A single tryptophan lies among the many charged side chains on one helical face of the target, a DUF3135 domain-containing protein from Pseudomonadota. The binder is an antibody Fv. All structures here are computed, and every effect reflects a model's rating of the predicted interface, not a measurement.

Target: MAIHNLERLRQTLQELPRRQIALDAFCQTWRQQETLLNQLPPRYRQVMEDLLRRLETGSQFSEESCSYSQHELLDNLAVWLDKAHDAMQGHVG

Starting design: VH: EVQLVQSGAEVKKPGESLKISCKGSGYTSTSFTIGWVRQMPGKGLEWMGLILSAGLYTEYSPSFQGQVTISADKSITTAYLQWSSLKASDTAMYYCARPGFRLTPLLDSWGQGTLVTVSS VL: DIVMTQTPLSSPVTLGQPASISCRSSQSLVYSNGINRLSWLQQRPGQPPRLLIYEASNRFSGVPDRFSGSGAGTDFTLKISRVEAEDVGVYYCMQSYLIRLTFGGGTKVEIK

The two are predicted to dock like this:
């Protein structure tokens, strides 16, 4: 169940730079993953929220940082997902 | 172009503390991620863990949990590896490395290494 | 943890001849998106490791085309079509299926 949520989030990391999802919908999708987030230590939500806020702030206030900073923040969200995936696999395996 | 520069070689005695550093350059944001790799003399590579500097959380491999501390200072794009009490078995080369982007390669940039020698 | 087993431990090769290195994982490295989470690293004598191959078969930037990766699932191969003097070093496979990375034991390539 939670593994399917991870894959949806991973898909959004590909969609956002391709403009297949708007930034606000992207962030909402991530914030709405309560089942996943409740199964993880609370620091996961804190880290995710910090990265999402940075992503939103960069988009609103700097043209240079929108394309460049977005790429770096998406990479950090990808690492966050890999860590979450490992945590879920550790419980199963 | 990201470059990772590590602090210089250390010669220490058992029981002493140590903090080594890995400074990133070429970053344009405060969000940087660093992993640490140990290579004992004549041996292979061992993953120690990573830190997401933007998010203040770390991941440790089980054999290193509680043995070292991984930390970062976001304001100077620097990650640290720290021991409170060194052992002779901590003698090794320590590399920092940068994870890759998205689903693409991890460890696409490496520091030059910091040799730590612990002997009485 | 995922155990990565490399063979051979040492591969002495005549200059200009091919080398082949095998890597086997204790479980499938096929991620949920169908991608094999397997990389190859090169460590020349006295140098840090560098990335050669990612996702089993993709050459990293600046890596010569004499290096190729293949395989899927649990069985992977790195080939050097014609070994050059600069290829001397230790080669490691690495899984990134889990965020907690594990490496193979390494294969030393040397000119005989």
């Amino acid at each position: 169940m939670a593994i399917h949520n991870l894959e949806r989030l991973r898909q959004t990391l590909q969609e956002l730079p391709r403009r297949q999802i708007a930034l606000d919908a992207f962030c909402q999708t991530w914030r709405q993953q309560e089942t996943l987030l409740n199964q993880l230590p609370p620091r996961y939500r804190q880290v995710m929220e910090d990265l999402l806020r940075r992503l939103e702030t960069g988009s609103q206030f700097s043209e240079e940082s929108c394309s460049y900073s977005q790429h770096e923040l998406l990479d950090n969200l990808a690492v966050w997902l890999d860590k979450a995936h490992d945590a879920m696999q550790g419980h199963v395996g | 172009e990201v470059q990772l520069v590590q602090s210089g070689a250390e010669v220490k005695k058992p029981g002493e503390s140590l903090k080594i550093s890995c400074k990133g350059s070429g970053y344009t944001s405060t969000s940087f991620t660093i992993g640490w790799v140990r290579q004992m003399p004549g041996k292979g590579l061992e993953w120690m863990g990573l830190i997401l500097s933007a998010g203040l959380y770390t991941e440790y491999s089980p054999s290193f949990q509680g043995q070292v501390t991984i930390s970062a200072d976001k304001s100077i794009t620097t990650a640290y590896l720290q021991w409170s009490s060194l052992k002779a078995s901590d003698t090794a080369m320590y590399y920092c490395a940068r994870p890759g982007f998205r689903l693409t390669p991890l460890l696409d940039s490496w520091g030059q290494g910091t040799l730590v020698t612990v002997s009485s | 943890d995922i155990v990565m087993t490399q063979t051979p431990l040492s591969s002495p090769v005549t200059l200009g001849q091919p080398a082949s290195i095998s890597c086997r994982s204790s479980q499938s490295l096929v991620y949920s998106n169908g991608i094999n989470r397997l990389s190859w690293l090169q460590q020349r004598p006295g140098q840090p490791p560098r990335l050669l191959i990612y996702e089993a078969s993709n050459r990293f930037s600046g890596v010569p085309d004499r290096f190729s990766g293949s395989g899927a699932g649990t069985d992977f191969t790195l080939k050097i079509s014609r070994v050059e003097a600069e290829d001397v070093g230790v080669y490691y496979c690495m899984q990134s299926y889990l965020i907690r990375l594990t490496f193979g034991g390494g294969t030393k390539v040397e000119i005989k």

Numbering runs sequentially along each chain, not by an antibody scheme. Each round modifies the baseline, the best design so far, and its replacements are carried forward only where stated.

## Round 1

Heavy-chain T58->V and L103->P accompany light-chain Y31->R and N33->S. The starting design has no reliable pose, so the old contacts are unknown. The variant scores below the baseline and also lacks a pose that could explain why.

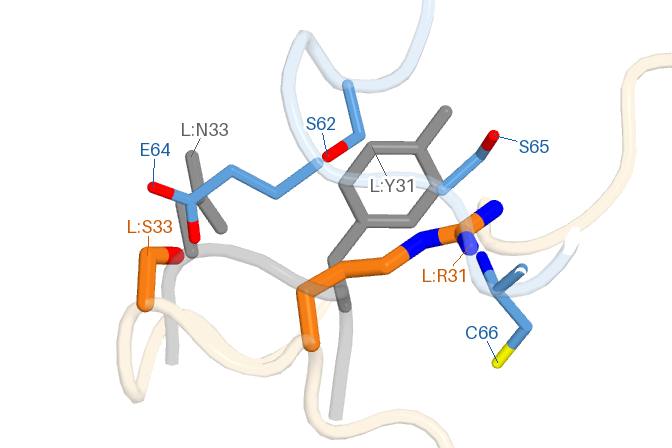
Light-chain Y31->R and N33->S (old side chains gray, new orange) are shown with target S62, E64, S65 and C66 (blue). Dashes in these pictures mark polar contacts in a single prediction; the discussion ignores those that don't recur across predictions.

## Round 2

Heavy-chain Y57->Q and T58->Q in CDR-H2 join L103->D in CDR-H3, all at positions with unknown partners. This more polar set is predicted to weaken binding, and the docking stays uncertain.

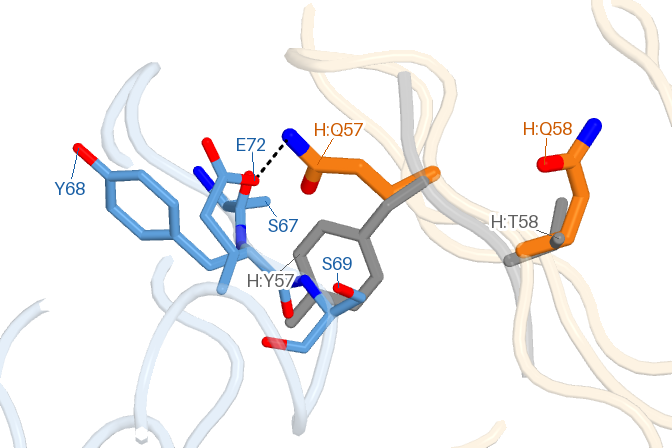
Heavy-chain Y57->Q and T58->Q appear with target S67, Y68, S69 and E72.

## Round 3

Heavy-chain F32->Y adds a hydroxyl to CDR-H1, while light-chain Y31->N removes a ring from CDR-L1. The pair is predicted to be harmful, with no dependable contacts before or after.

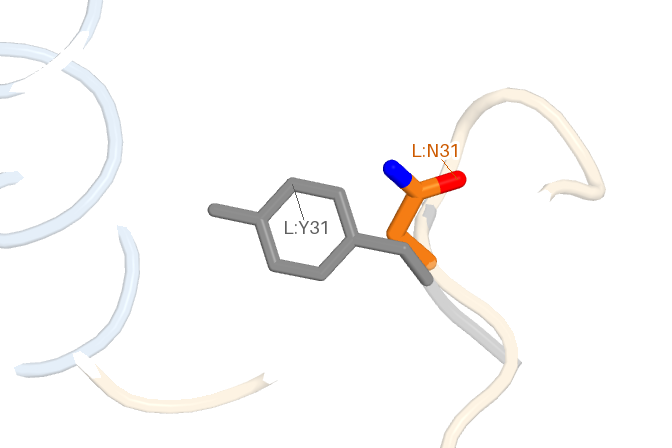
Light-chain Y31->N is shown with no target residue close enough to draw.

## Round 4

Heavy-chain Y57->Q recurs, now with R102->Y and L103->Y in the still unplaced CDR-H3. The design scores below the baseline, and the added aromatic rings bring no settled pose.

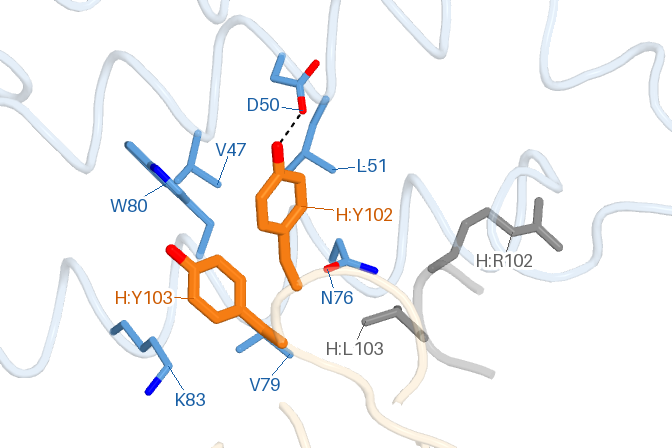
Heavy-chain R102->Y and L103->Y appear with target V47, L51, V79 and W80.

## Round 5

Heavy-chain Y57->G and L106->V shrink two residues whose contacts are unknown. Together they are predicted to strengthen binding, and they enter the baseline. A defined pose emerges, in which G57 grazes target K83 and V106 has no consistent partner. Glycine may let neighboring heavy-chain L56 settle against the tryptophan, target W80, although neither replacement is tested alone.

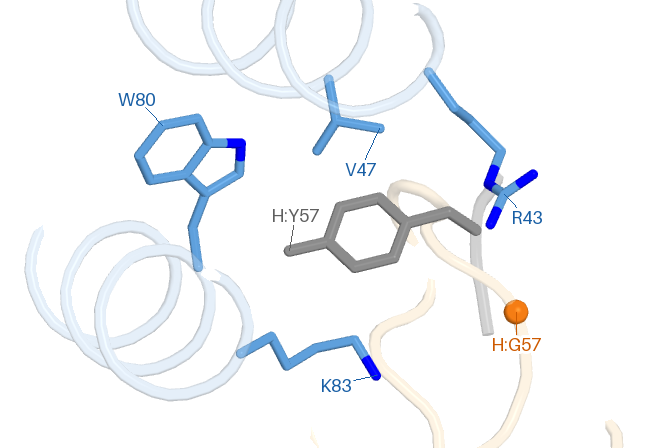
Heavy-chain Y57->G is shown with target R43, V47, W80 and K83.

## Round 6

Heavy-chain S29->F, L56->V and R102->G come with light-chain Y31->R. S29 makes a backbone hydrogen bond with target E72, L56 nestles among target R43, Y44, V47, W80 and K83, and R102 has no steady partner. Y31 hydrogen-bonds to target R10 and H85. The variant scores far below the baseline and cannot be placed reliably, plausibly because several anchors change at once.

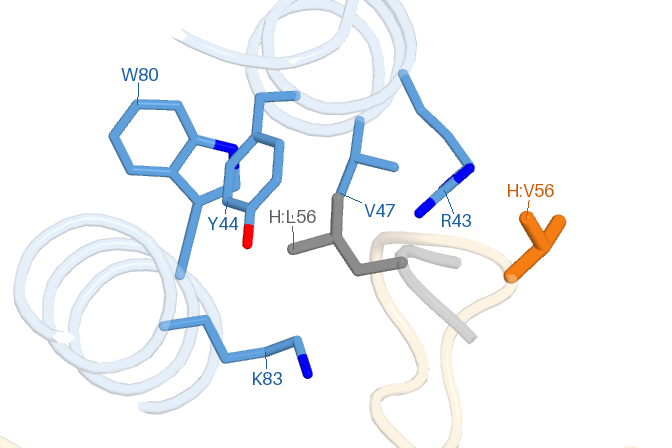
Heavy-chain L56->V appears with target R43, Y44, V47, W80 and K83.

## Round 7

Heavy-chain F32->Y and A54->G alter residues that respectively brush target N76 and rest against target L51. The combination is predicted to be harmful. Y32 now leans on target E72, while G54 only skims target V47. Heavy-chain T28 and S29 lose their backbone hydrogen bonds with E72, which, with the missing alanine methyl, may outweigh new packing by heavy-chain L103.

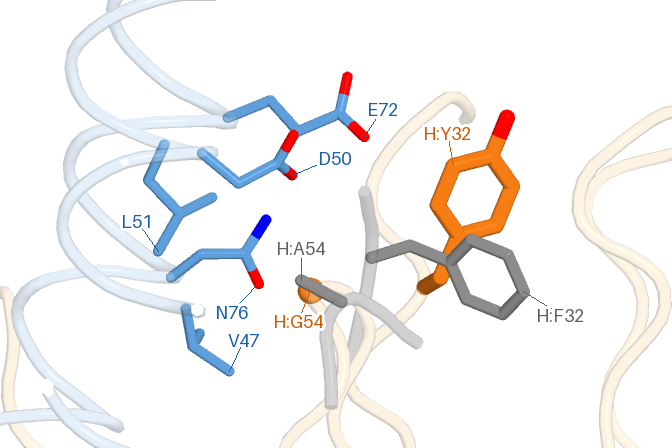
Heavy-chain A54->G and F32->Y are drawn with target V47, L51, E72 and N76.

## Round 8

The heavy-chain replacements are L52->I, A54->R, R98->K and G100->H. L52 lies against target N76 and A54 against target L51, while R98 forms a salt bridge with target D75, which G100 grazes. The set is predicted to weaken binding. The pose becomes uncertain, perhaps because arginine and histidine crowd spaces suited to small residues.

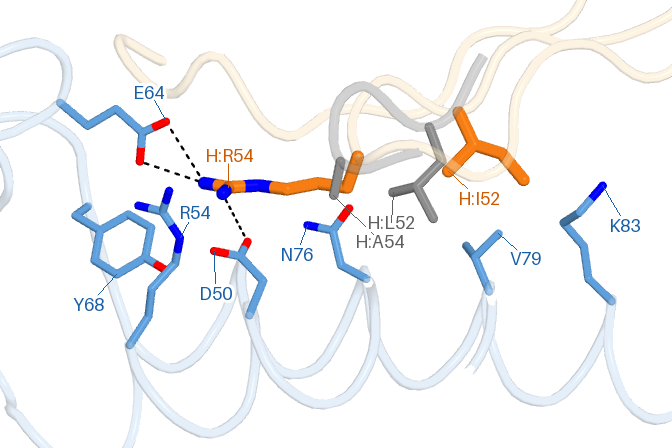
Heavy-chain A54->R and L52->I appear with target D50, R54, N76 and V79.

## Round 9

Heavy-chain T28->K and R102->W join light-chain R37->D. T28 hydrogen-bonds with target S69 and E72, R102 is unengaged, and R37 pairs with target D82 while lying near target R10. The result scores far below the baseline, with no trustworthy pose. Aspartate could attract R10 but should repel D82, one possible cause among the three replacements.

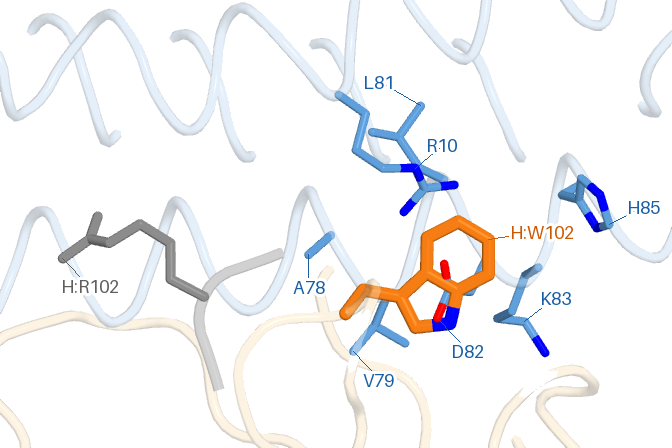
Heavy-chain R102->W is shown with target R10, A78, D82 and H85.

## Round 10

Heavy-chain T30->Q, G100->V and L103->F accompany light-chain N33->H. On the target, T30 hydrogen-bonds to R54, G100 brushes D75, L103 meets L13 and Q14, and N33 rests on E7. These replacements are predicted to be very harmful, and no clear pose survives. Every residue grows, so crowding is a reasonable guess.

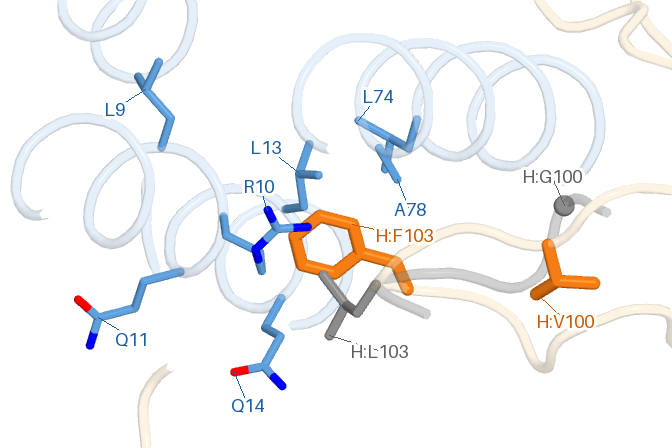
Heavy-chain L103->F and G100->V appear with target R10, L13, Q14 and L74.

## Round 11

Heavy-chain G100->E changes a residue at the edge of target D75, and light-chain S32->G removes a hydroxyl bonded to target E7. The pair scores below the baseline. E100 finds no lasting partner, G32 scarcely reaches E7, and CDR-H1 loses contacts with target E72, although CDR-H2 gains some elsewhere. The lost hydrogen bonds and an acid placed near D75 may both contribute.

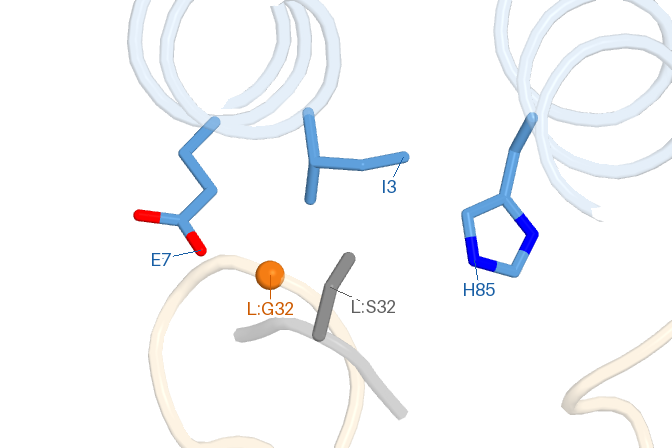
Light-chain S32->G is drawn with target I3, E7 and H85.

## Round 12

Heavy-chain F101->G and R102->G come with light-chain I99->V. F101 only skims target D75 and R102 holds nothing steadily, whereas I99 contacts target K83 and makes a backbone hydrogen bond with target D86. The design scores far above the baseline and replaces it.

Both glycines lightly touch target A78, and G102 also approaches target Q14 and D75. V99 keeps the backbone bond and packs against target D82, K83 and D86. Heavy-chain L103 shifts onto target P17, H71 and L74, while heavy-chain R98 loses its salt bridge. Shedding two bulky, underused side chains probably lets CDR-H3 fit better, though the valine's share cannot be separated.

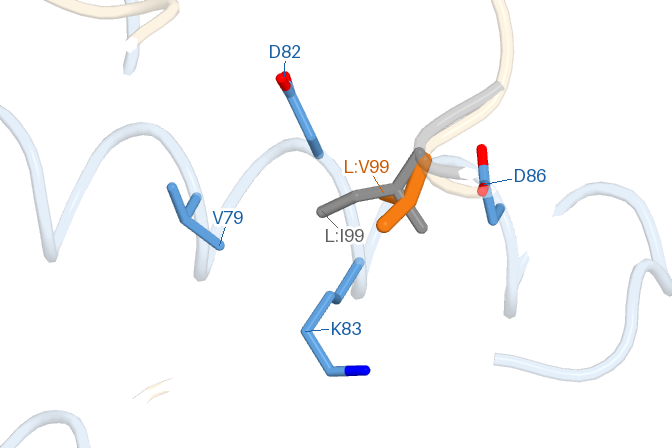
Light-chain I99->V appears with target V79, D82, K83 and D86.

## Round 13

Heavy-chain R98->K, T104->G, P105->I and D108->S all fall in CDR-H3. Of the old residues only T104 engages the target, through packing and hydrogen bonds at D75. The set is predicted to be helpful and is carried forward.

K98 grazes target D75, G104 skims target A78, V79 and D82, and S108 stays free. Heavy-chain G101 and G102 gain backbone hydrogen bonds with D75, as does I105 with D82. Heavy-chain P99 reaches V79, while L103 gives up its recent packing. Replacing proline frees a backbone NH, which suggests a loop better able to meet the target's acids with its main chain.

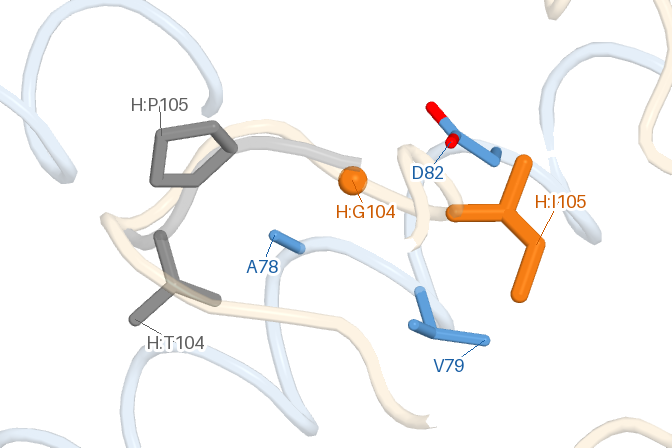
Heavy-chain T104->G and P105->I are shown with target A78, V79 and D82.

## Round 14

Heavy-chain S29->G trims a residue bonded to target E72, and light-chain R37->Y replaces the salt-bridge partner of target D82. Binding is predicted to weaken sharply, and the pose is no longer dependable. As in round 9, losing the arginine's charge is a plausible cause, but it is not isolated.

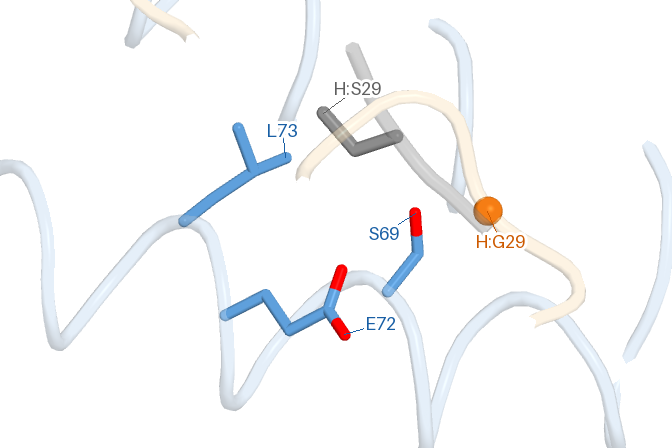
Heavy-chain S29->G appears with target S69, E72 and L73.

## Round 15

Heavy-chain E59->Y joins light-chain Y31->Q and Y97->S. E59 forms a salt bridge with target K83, Y31 hydrogen-bonds to target R10, D82 and H85, and Y97 to target Q89. The variant scores far below the baseline. Y59 lies against target G93, Q31 has no stable contact, and S97 just reaches target H85 and D86. Losing these polar links, along with CDR-H1 backbone bonds to target E72, likely explains the drop.

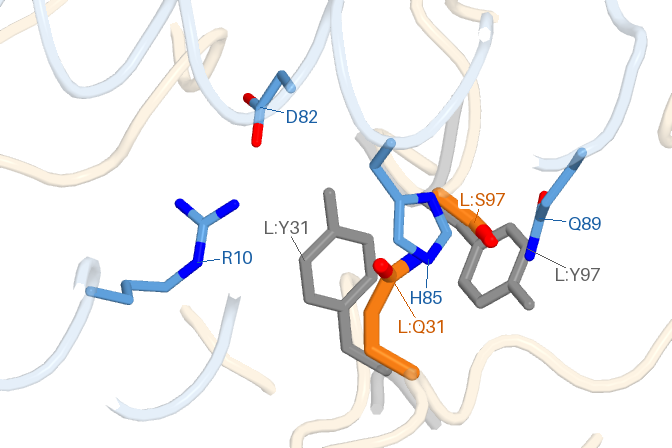
Light-chain Y31->Q and Y97->S are drawn with target R10, D82, H85 and Q89.

## Round 16

Light-chain S32->R and V99->D put charges where serine rests on target E7 and valine on target D82, K83 and D86. The pair is predicted to be strongly harmful and leaves the docking unresolved. An aspartate between two target acids probably suffers repulsion despite the nearby lysine, although the bulky arginine may also matter.

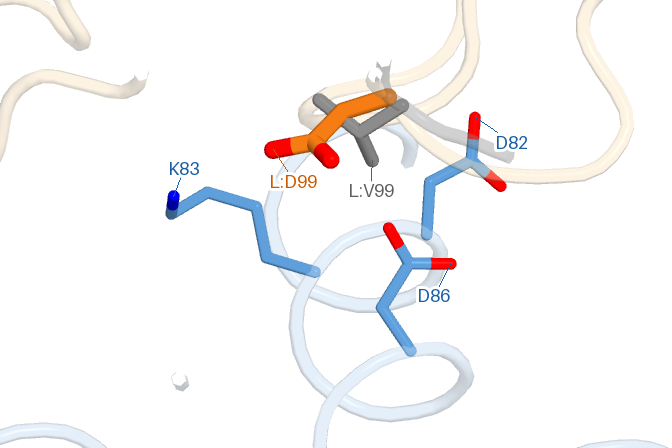
Light-chain V99->D is shown with target D82, K83 and D86.

## Round 17

Heavy-chain F32->Q, G101->R and I105->H accompany light-chain V99->Y. F32 brushes target N76, while G101, I105 and V99 make backbone bonds with target D75, D82 and D86, respectively. This design scores far below the baseline.

Q32 loses contact, R101 trades D75 for target H71, H105 adds a bond to D82, and Y99 extends to target V79. Meanwhile CDR-H1 loses hydrogen bonds with target R54, S69 and E72. The larger side chains may gain local contacts at the expense of the overall fit.

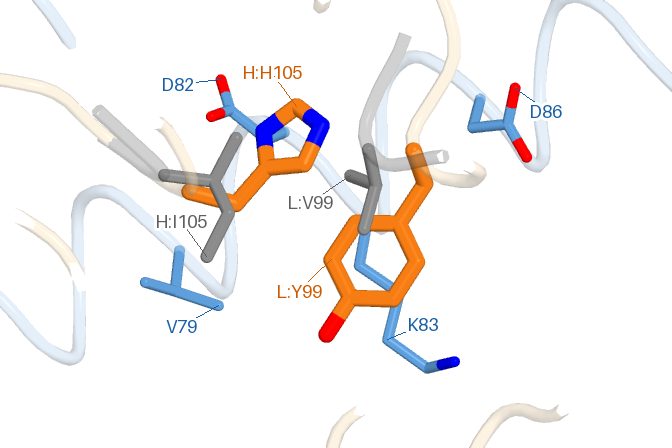
Light-chain V99->Y and heavy-chain I105->H appear with target V79, D82, K83 and D86.

## Round 18

Heavy-chain F32->Y enlarges the ring beside target N76, and light-chain V99->I restores isoleucine against target D82, K83 and D86. Together they are predicted to weaken binding. Both positions keep their contacts, but heavy-chain T28 loses its hold on target S69. A small shift of CDR-H1 may be responsible, though the contacts do not show which replacement causes it.

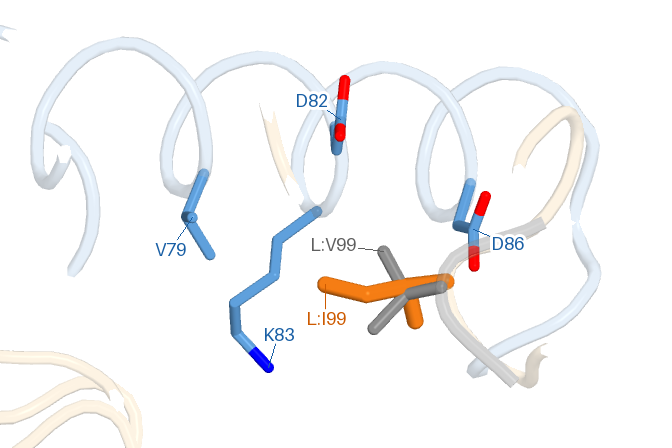
Light-chain V99->I is drawn with target V79, D82, K83 and D86.

## What the predictions favor

The best design is the baseline from round 13, which scores far above the start. It carries heavy-chain Y57->G, R98->K, F101->G, R102->G, T104->G, P105->I, L106->V and D108->S, with light-chain I99->V.

Final design: VH: EVQLVQSGAEVKKPGESLKISCKGSGYTSTSFTIGWVRQMPGKGLEWMGLILSAGLGTEYSPSFQGQVTISADKSITTAYLQWSSLKASDTAMYYCAKPGGGLGIVLSSWGQGTLVTVSS VL: DIVMTQTPLSSPVTLGQPASISCRSSQSLVYSNGINRLSWLQQRPGQPPRLLIYEASNRFSGVPDRFSGSGAGTDFTLKISRVEAEDVGVYYCMQSYLVRLTFGGGTKVEIK

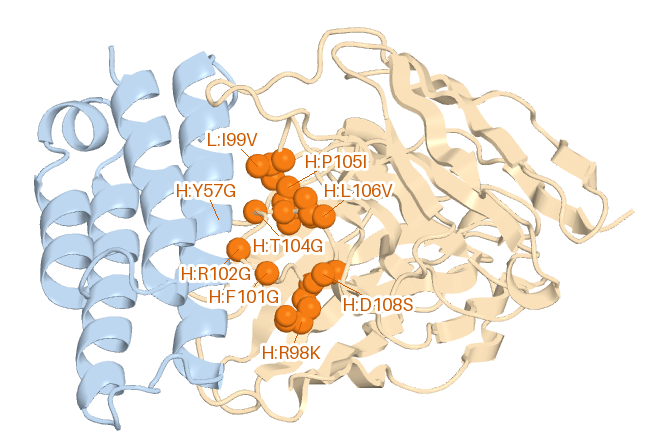
The final complex shows the target in pale blue and the binder in pale orange, with side chains that differ from the start as orange spheres.

Because replacements always come in groups, preferences at single positions are inferences. The predictions favor a glycine-rich CDR-H3, with heavy-chain G101, G102 and I105 offering backbone hydrogen bonds to target D75 and D82. In CDR-H2 they favor a small heavy-chain A54 against target L51, hydrophobic L56 beside target W80 with a glycine following it, and acidic E59 opposite target K83. Small polar residues at heavy-chain positions 28 to 31 and 33 hold target R54, S69, E72 and N76.

On the light-chain side, the modelled interface rests on tyrosines at 31 and 97 for target R10, H85 and Q89, a positive R37 for target D82, and a compact V99 against target D82, K83 and D86. The predictions disfavor added bulk at heavy-chain positions 100 to 102, new acids facing the target's aspartates, and extra contacts that come at the cost of the CDR-H1 hydrogen bonds.